Fitting a nanobody to an oily, acidic surface

The site on this target, an Activator of Hsp90 ATPase-like protein from Flavobacterium, mixes aromatic rings and methionines with acidic side chains. Covering oily groups pays, but taking water from a charge costs energy unless a partner replaces it. Structures and outcomes here are computed, not measured: each binding change reflects how a predictive model scores the variant's interface.

Target: MSAKIIHKTVNLKASPERVWQVLLESPYIEEWYAEFGEDLKVETDWSPGSKYRVVDKNGFGMIGKIAENVPMKTLSIEPEGMVKDHKDDFESAEAKQLKGNRETYWLSETAEGTKLDIESACSEEYADMMADMWDKALVIIKKLSEK

Starting nanobody: QVQLVESGGGLVQAGGSLRLSCAVSGRTSRLYALGWFRQAPGKEREFVATILVIDGNTLYADSVKGRFTISRDTAKNMVFLQMNSLKIEDTALYYCAVVRVFRGIQDISGSSPDYWGQGTQVTVSS

The predicted pose of the binder on its target:
């Protein structure tokens, strides 16, 4: 299965601390996560190596781990499987499509605030939809960051 | 919330064609796909084809690629499955379904879509 890398960059008129808050903390993360699933809830303590589990109201979502967390600089998540009907799924074709993928956020301080770079792997057949979802999520991230 | 009514099934000779229709009522979110699954006697339900609500992108099972085409009439809220070059192995009860989507990934396993129709029988004879 082929993976495509979606790369997005946005300049935010907000401190790296505020941007980091918007990316990781409730209620902000739920607001921009809404572009990727209905009523998504994230379960993680954000420490490197810890479980990262994000599930919608119907028990459908993703499980993986936090691969890297350097506060206000880099967050990287490594998907490992899906969640279906509230149960972890590492064996389905959908789950196996996720293996080897990464989703990484980088923050760089700029003269007017923060540059946010995102790379997110997805399968080739979903790439256009995922890129569109990221565009919409970034509008929300910018709005929340620049409050 | 969503109701699905299939039609267009029937008896057809191998090598022939058939077009299935699905009338969709109710509101589908942009985070769903509409599609077709099938179940032959004594077998598990299997994915056939889906079309994404948000952008119309399509996905097909390998066994039907090049022979089946899924399409949608958004104005009439209809989903279609054009089935060409039919084989005896295509004999099944065909269900229209709403498929969950998370971050672009569709739940195409043989387990439960959120909504289905009652099914329409397709029988391919030799």
């Amino acid at each position: 299965m082929s993976a495509k890398i979606i790369h997005k960059t946005v300049n935010l008129k907000a401190s790296p601390e505020r941007v980091w808050q918007v990316l990781l903390e409730s209620p902000y993360i739920e607001e921009w996560y809404a572009e990727f699933g209905e009523d998504l809830k994230v379960e993680t303590d954000w420490s490197p190596g810890s479980k990262y589990r994000v599930v919608d109201k119907n028990g459908f979502g993703m499980i993986g781990k936090i691969a890297e967390n350097v506060p206000m600089k880099t967050l990287s998540i490594e998907p490992e499987g899906m969640v279906k009907d509230h149960k972890d799924d590492f064996e389905s074709a959908e789950a196996k499509q996720l293996k080897g993928n990464r989703e990484t956020y980088w923050l760089s301080e700029t003269a007017e605030g923060t540059k946010l770079d995102i790379e997110s792997a997805c399968s080739e057949e979903y790439a256009d939809m995922m890129a569109d979802m990221w565009d919409k999520a970034l509008v929300i991230i910018k709005k929340l960051s620049e409050k | 919330q969503v109701q699905l009514v299939e039609s267009g099934g029937g008896l057809v000779q191998a090598g022939g064609s058939l077009r299935l229709s699905c009338a969709v009522s109710g509101r589908t979110s942009r985070l769903y796909a509409l599609g077709w699954f099938r179940q032959a006697p004594g077998k598990e339900r299997e994915f056939v084809a889906t079309i994404l609500v948000i952008d119309g992108n399509t996905l097909y099972a390998d066994s039907v690629k090049g022979r089946f085409t899924i399409s949608r009439d958004t104005a009439k809220n209809m989903v279609f499955l054009q089935m060409n070059s039919l084989k005896i192995e295509d004999t099944a009860l065909y269900y229209c379904a709403v498929v969950r989507v998370f971050r672009g990934i569709q739940d195409i396993s043989g387990s439960s879509p959120d909504y289905w129709g009652q099914g329409t029988q397709v029988t391919v004879s030799s």

Numbering runs sequentially along each chain, not by an antibody scheme. Every change is to the binder, and each trial builds on the best design so far, the parent.

Problem: What do F102Y and R103M do in CDR3?

Solution: The variant badly underperforms in silico. The parent's F102 rests on target L40, V54, F60, G61 and M62, while its R103 pairs with target E103 and makes a backbone hydrogen bond to target F36. No reliable pose emerges, so neither change can be singled out.

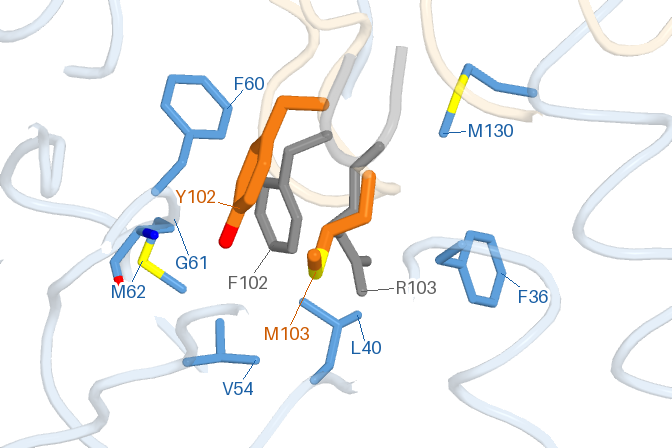
F102Y and R103M near target F36, L40 and F60, with old side chains gray, new ones orange and target residues blue. Here and below, any dashes link polar atoms that lie close in one sampled model; the discussion ignores those that don't recur across predictions.

Problem: How does F102P fare?

Solution: It is far inferior by the score, and its placement is uncertain. Proline removes the ring from that oily patch and constrains the backbone, either of which could unseat the loop.

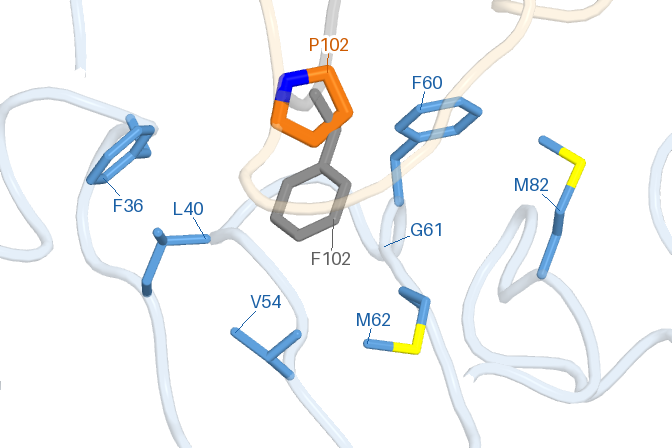
F102P with target L40, V54, F60 and M62.

Problem: What about L52V in CDR2 with R103S?

Solution: The pair underperforms heavily in silico, with no dependable pose. Both side chains shrink, plausibly weakening binder L52's contact with target M129 and removing binder R103's salt bridge.

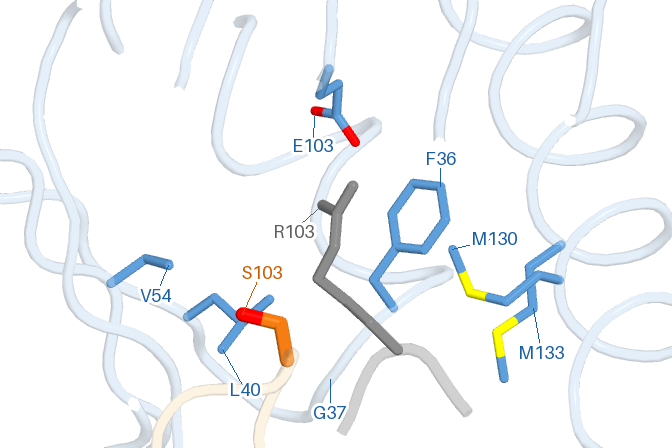
R103S laid onto the parent's pose near target F36, E103 and M130.

Problem: What follows from G104K and I108F in CDR3?

Solution: By the score, the result is much inferior. Binder G104 grazes target Y126, M129, M130 and M133, and binder I108 hydrogen-bonds through its backbone to target E94. Lysine may not fit the glycine's space, though the model cannot place this variant reliably.

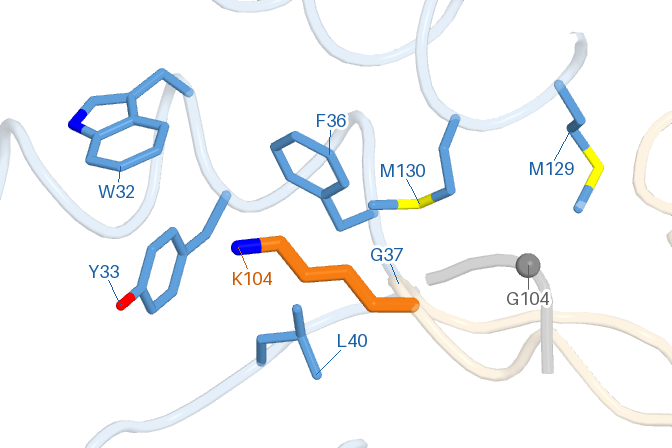
G104K laid onto the parent's pose near target F36, M129 and M130.

Problem: What does L52D do alone?

Solution: It underperforms in silico, and the pose becomes uncertain. A carboxylate is probably a poor substitute for leucine against the greasy target M129.

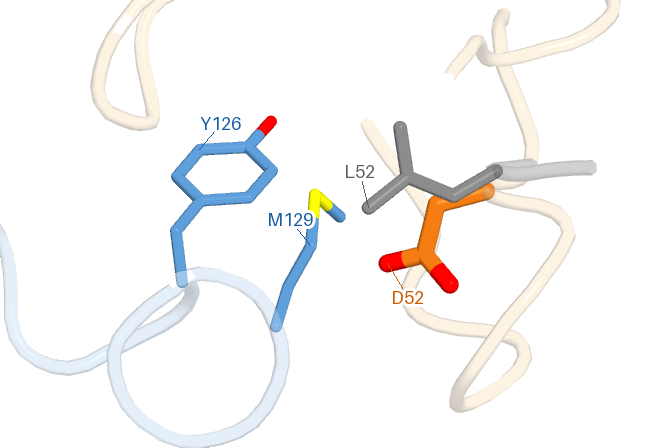
L52D beside target Y126 and M129.

Problem: How does D114N in CDR3 compare?

Solution: It scores about level with the parent, which stays. Both side chains only brush target N58, so this charge seems to matter little in the present pose.

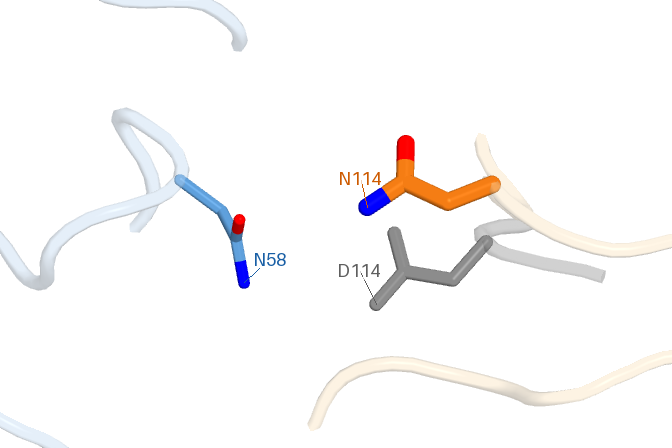
D114N beside target N58.

Problem: What about Y32N in CDR1 with I105P in CDR3?

Solution: This variant falls far short in silico and has no trustworthy pose. Binder Y32 merely skims target E38, whereas binder I105 lies against target M82, E94, L98 and Y126. That makes proline the likelier cause, though it is not tested alone.

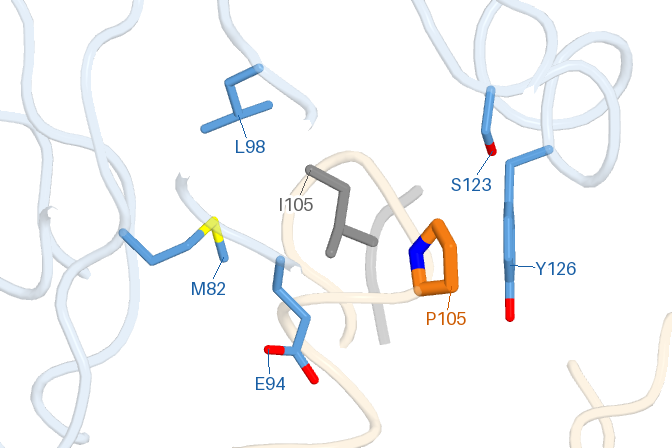
I105P among target M82, E94, L98 and Y126.

Problem: What happens with F102V and R103F?

Solution: The pair greatly outperforms the parent in silico and replaces it. Binder V102 keeps contact with target L40 and F60. Binder F103 settles against target Y33, F36, L40, V54 and M62, giving up the salt bridge but keeping the backbone bond to F36. In effect the ring moves one position along, and the smaller valine may make room for it. Elsewhere, binder R30 gains a salt bridge to target D132.

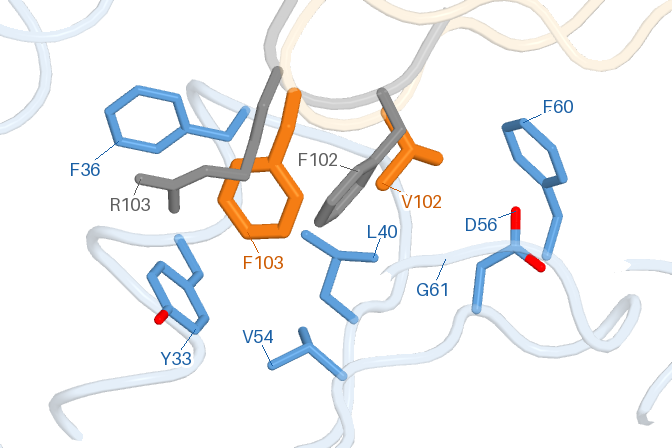
F102V and R103F among target Y33, F36, L40, V54 and F60.

Problem: What does Y32R do?

Solution: It is superior by the score and is carried forward. Where tyrosine hardly met the target, binder R32 forms salt bridges with target E35 and D132 and lies against M133. Binder R30 loses its own bridge to D132. Pairing with both acids apparently outweighs repulsion from nearby target K136.

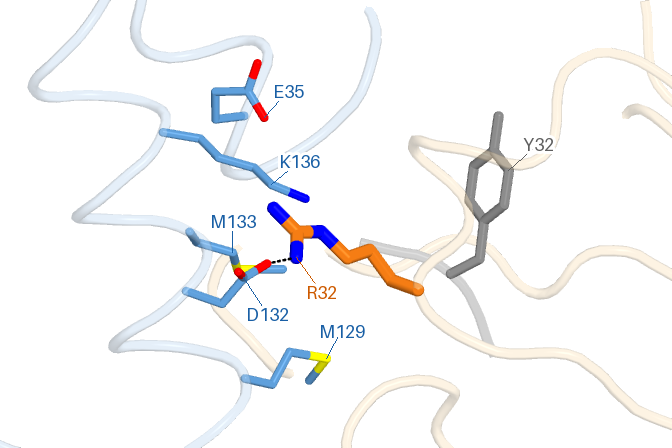
Y32R near target E35, D132, M133 and K136, with the old binder laid onto the new pose.

Problem: How do N57P in CDR2 and Q106I in CDR3 fare?

Solution: Together they outperform the parent in silico, and both are kept. Binder position 57 loses its hydrogen bond to the backbone of target E125, but binder I106 presses on target Y126, which glutamine only grazed. Binder I105 also picks up target L98. Better nonpolar packing may explain the gain.

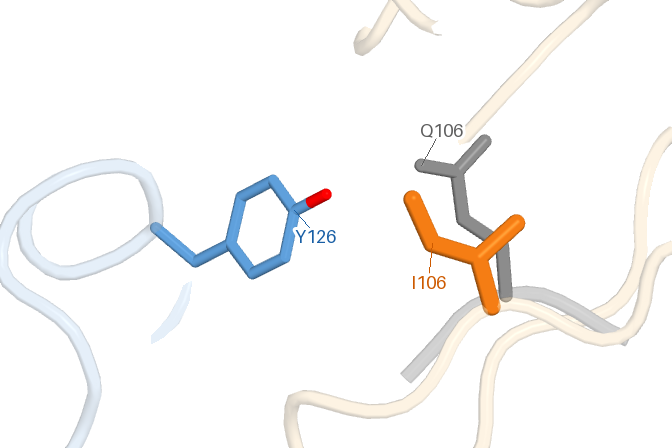
Q106I beside target Y126.

Problem: What comes of L52N and D55E in CDR2 with S112E in CDR3?

Solution: The trio is far inferior by the score. Binder N52 keeps target M129 but loses Y126, E55 scarcely reaches target D128, and E112 drops a backbone hydrogen bond to target N58. Binder R100 also loses its salt bridges to target E38 and D56. The damage is too widespread to assign.

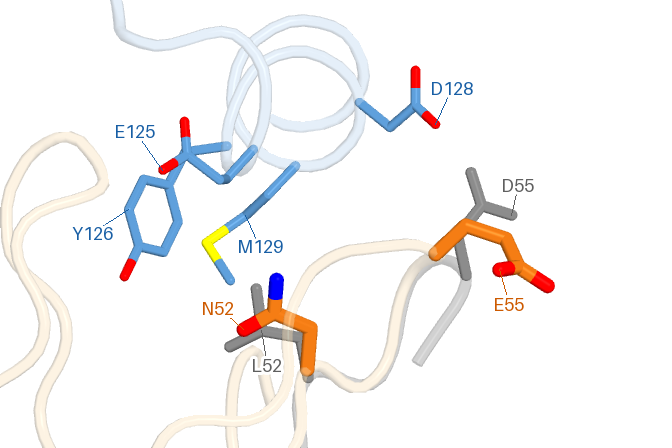
L52N and D55E near target Y126, D128 and M129.

Problem: What about V102T and G104S?

Solution: They underperform in silico. Binder T102 keeps target L40 and F60 but loses D56 and G61, while binder S104 now presses on target Y126 and M130. Putting hydroxyls into largely oily surroundings may cost more than the added contact returns.

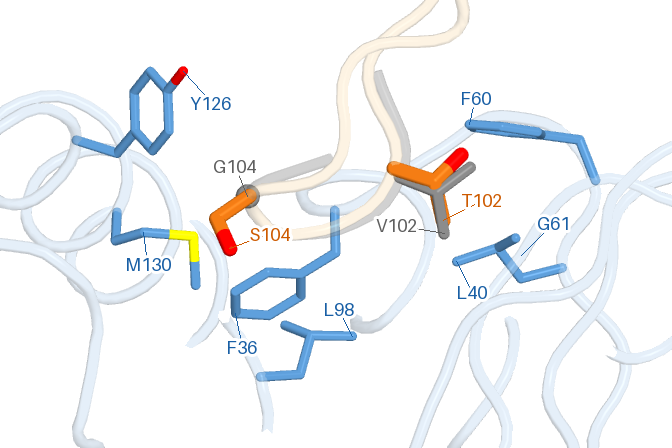
V102T and G104S near target L40, F60, Y126 and M130.

Problem: What do G104P and D114E do?

Solution: The variant is much inferior by the score, without a credible pose. Binder D114 now pairs with target K57 and sits near target E38, and glutamate keeps that charge. The harsher change is probably proline, which stiffens a glycine lying close to target M129 and M130.

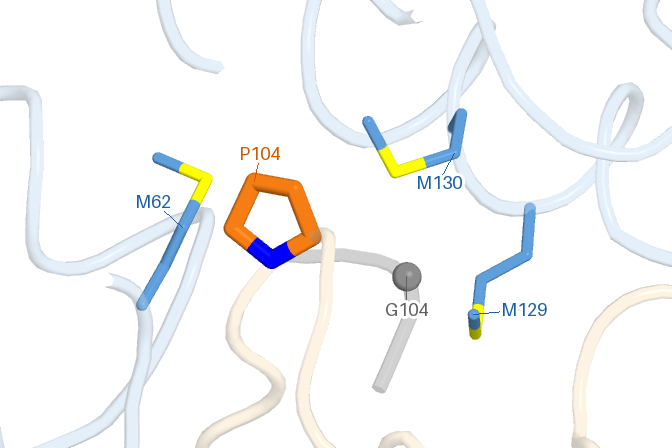
G104P laid onto the parent's pose near target M62, M129 and M130.

Problem: How do D55R, D107Y and D114Y compare?

Solution: They outperform the parent in silico, and all are kept. The old aspartates sat near target acids D128, D56 and E38, respectively. Now binder R55 forms a salt bridge with D128. Binder Y107 covers target F60, M82 and K84 and hydrogen-bonds to the backbone of G61 and V83, while binder Y114 bonds to the backbone of E38. Relieved repulsion and new packing probably both help, despite lost salt bridges to target K57 and E38.

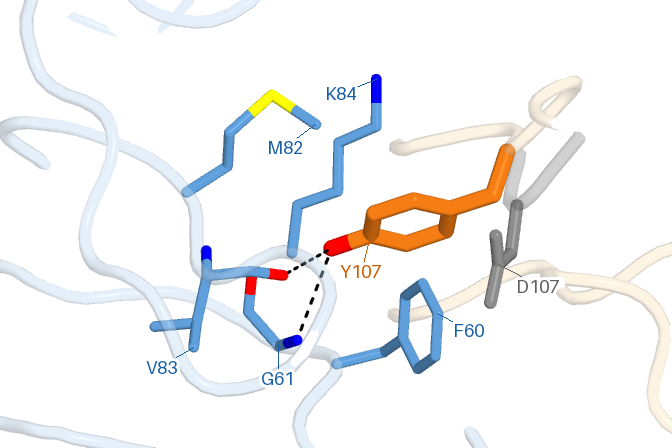
D107Y with target F60, G61, M82, V83 and K84.

Problem: What follows from I54V and R55D in CDR2 with R100N in CDR3?

Solution: The score ranks this variant as inferior. Binder position 54 loses touch with target D132, and D55 again faces the like charge of target D128. Binder N100 trades a salt bridge with target D56 for a hydrogen bond and leaves F60. Any of these could contribute.

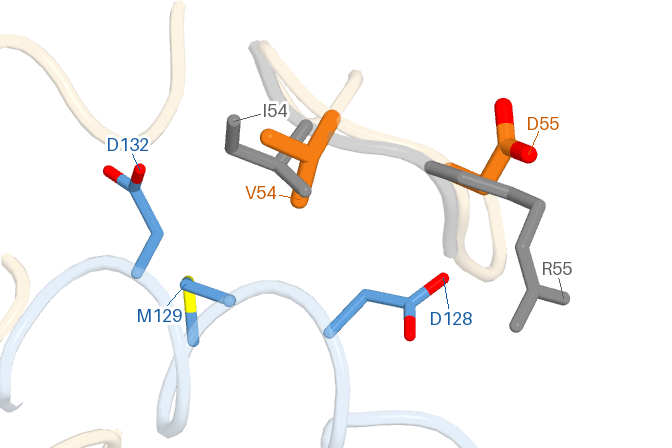
I54V and R55D near target D128, M129 and D132.

Problem: What happens with R100F and F103I?

Solution: In silico the pair underperforms severely, and no convincing pose remains. Phenylalanine cannot keep binder R100's salt bridge to target D56, and isoleucine may fill the pocket at target Y33 and F36 less well than a flat ring.

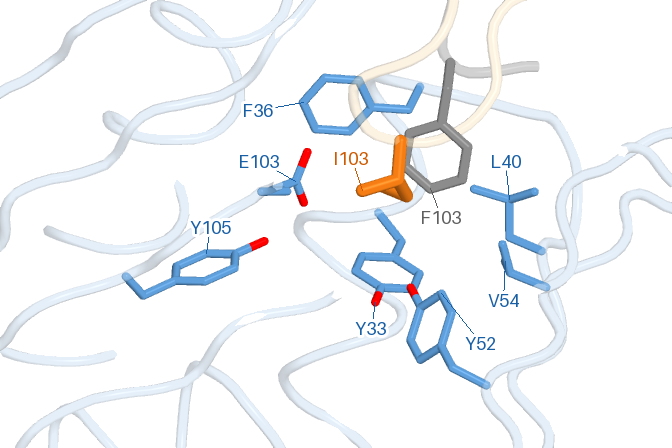
F103I among target Y33, F36, L40 and V54.

The best design carries Y32R, D55R, N57P, F102V, R103F, Q106I, D107Y and D114Y. It is far superior to the start by the score, with a confidently predicted interface.

Final nanobody: QVQLVESGGGLVQAGGSLRLSCAVSGRTSRLRALGWFRQAPGKEREFVATILVIRGPTLYADSVKGRFTISRDTAKNMVFLQMNSLKIEDTALYYCAVVRVVFGIIYISGSSPYYWGQGTQVTVSS

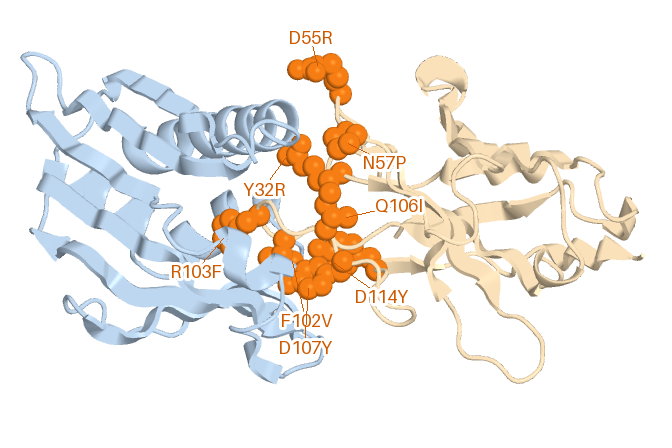
The final complex, with the target pale blue, the binder pale orange and side chains that differ from the start as orange spheres.

The predictions favor a nonpolar CDR3 core: phenylalanine at binder 103 in the pocket of target Y33, F36, L40, V54 and M62, valine beside it at 102, and glycine at 104. Binder L52 and I106 cover target Y126, I105 meets target M82 and L98, and Y107 lies across target F60 and K84. Around that core they favor arginines facing target acids: binder 30 and 32 at E35, 32 also at D132, 55 at D128, and 100 at D56. Tyrosine at binder 114 suits target E38.

They disfavor polar replacements for binder L52, prolines at 102, 104 or 105, side chains at 104, and acids facing the target's acids. Most changes come in groups, so these preferences are better supported as combinations than one by one.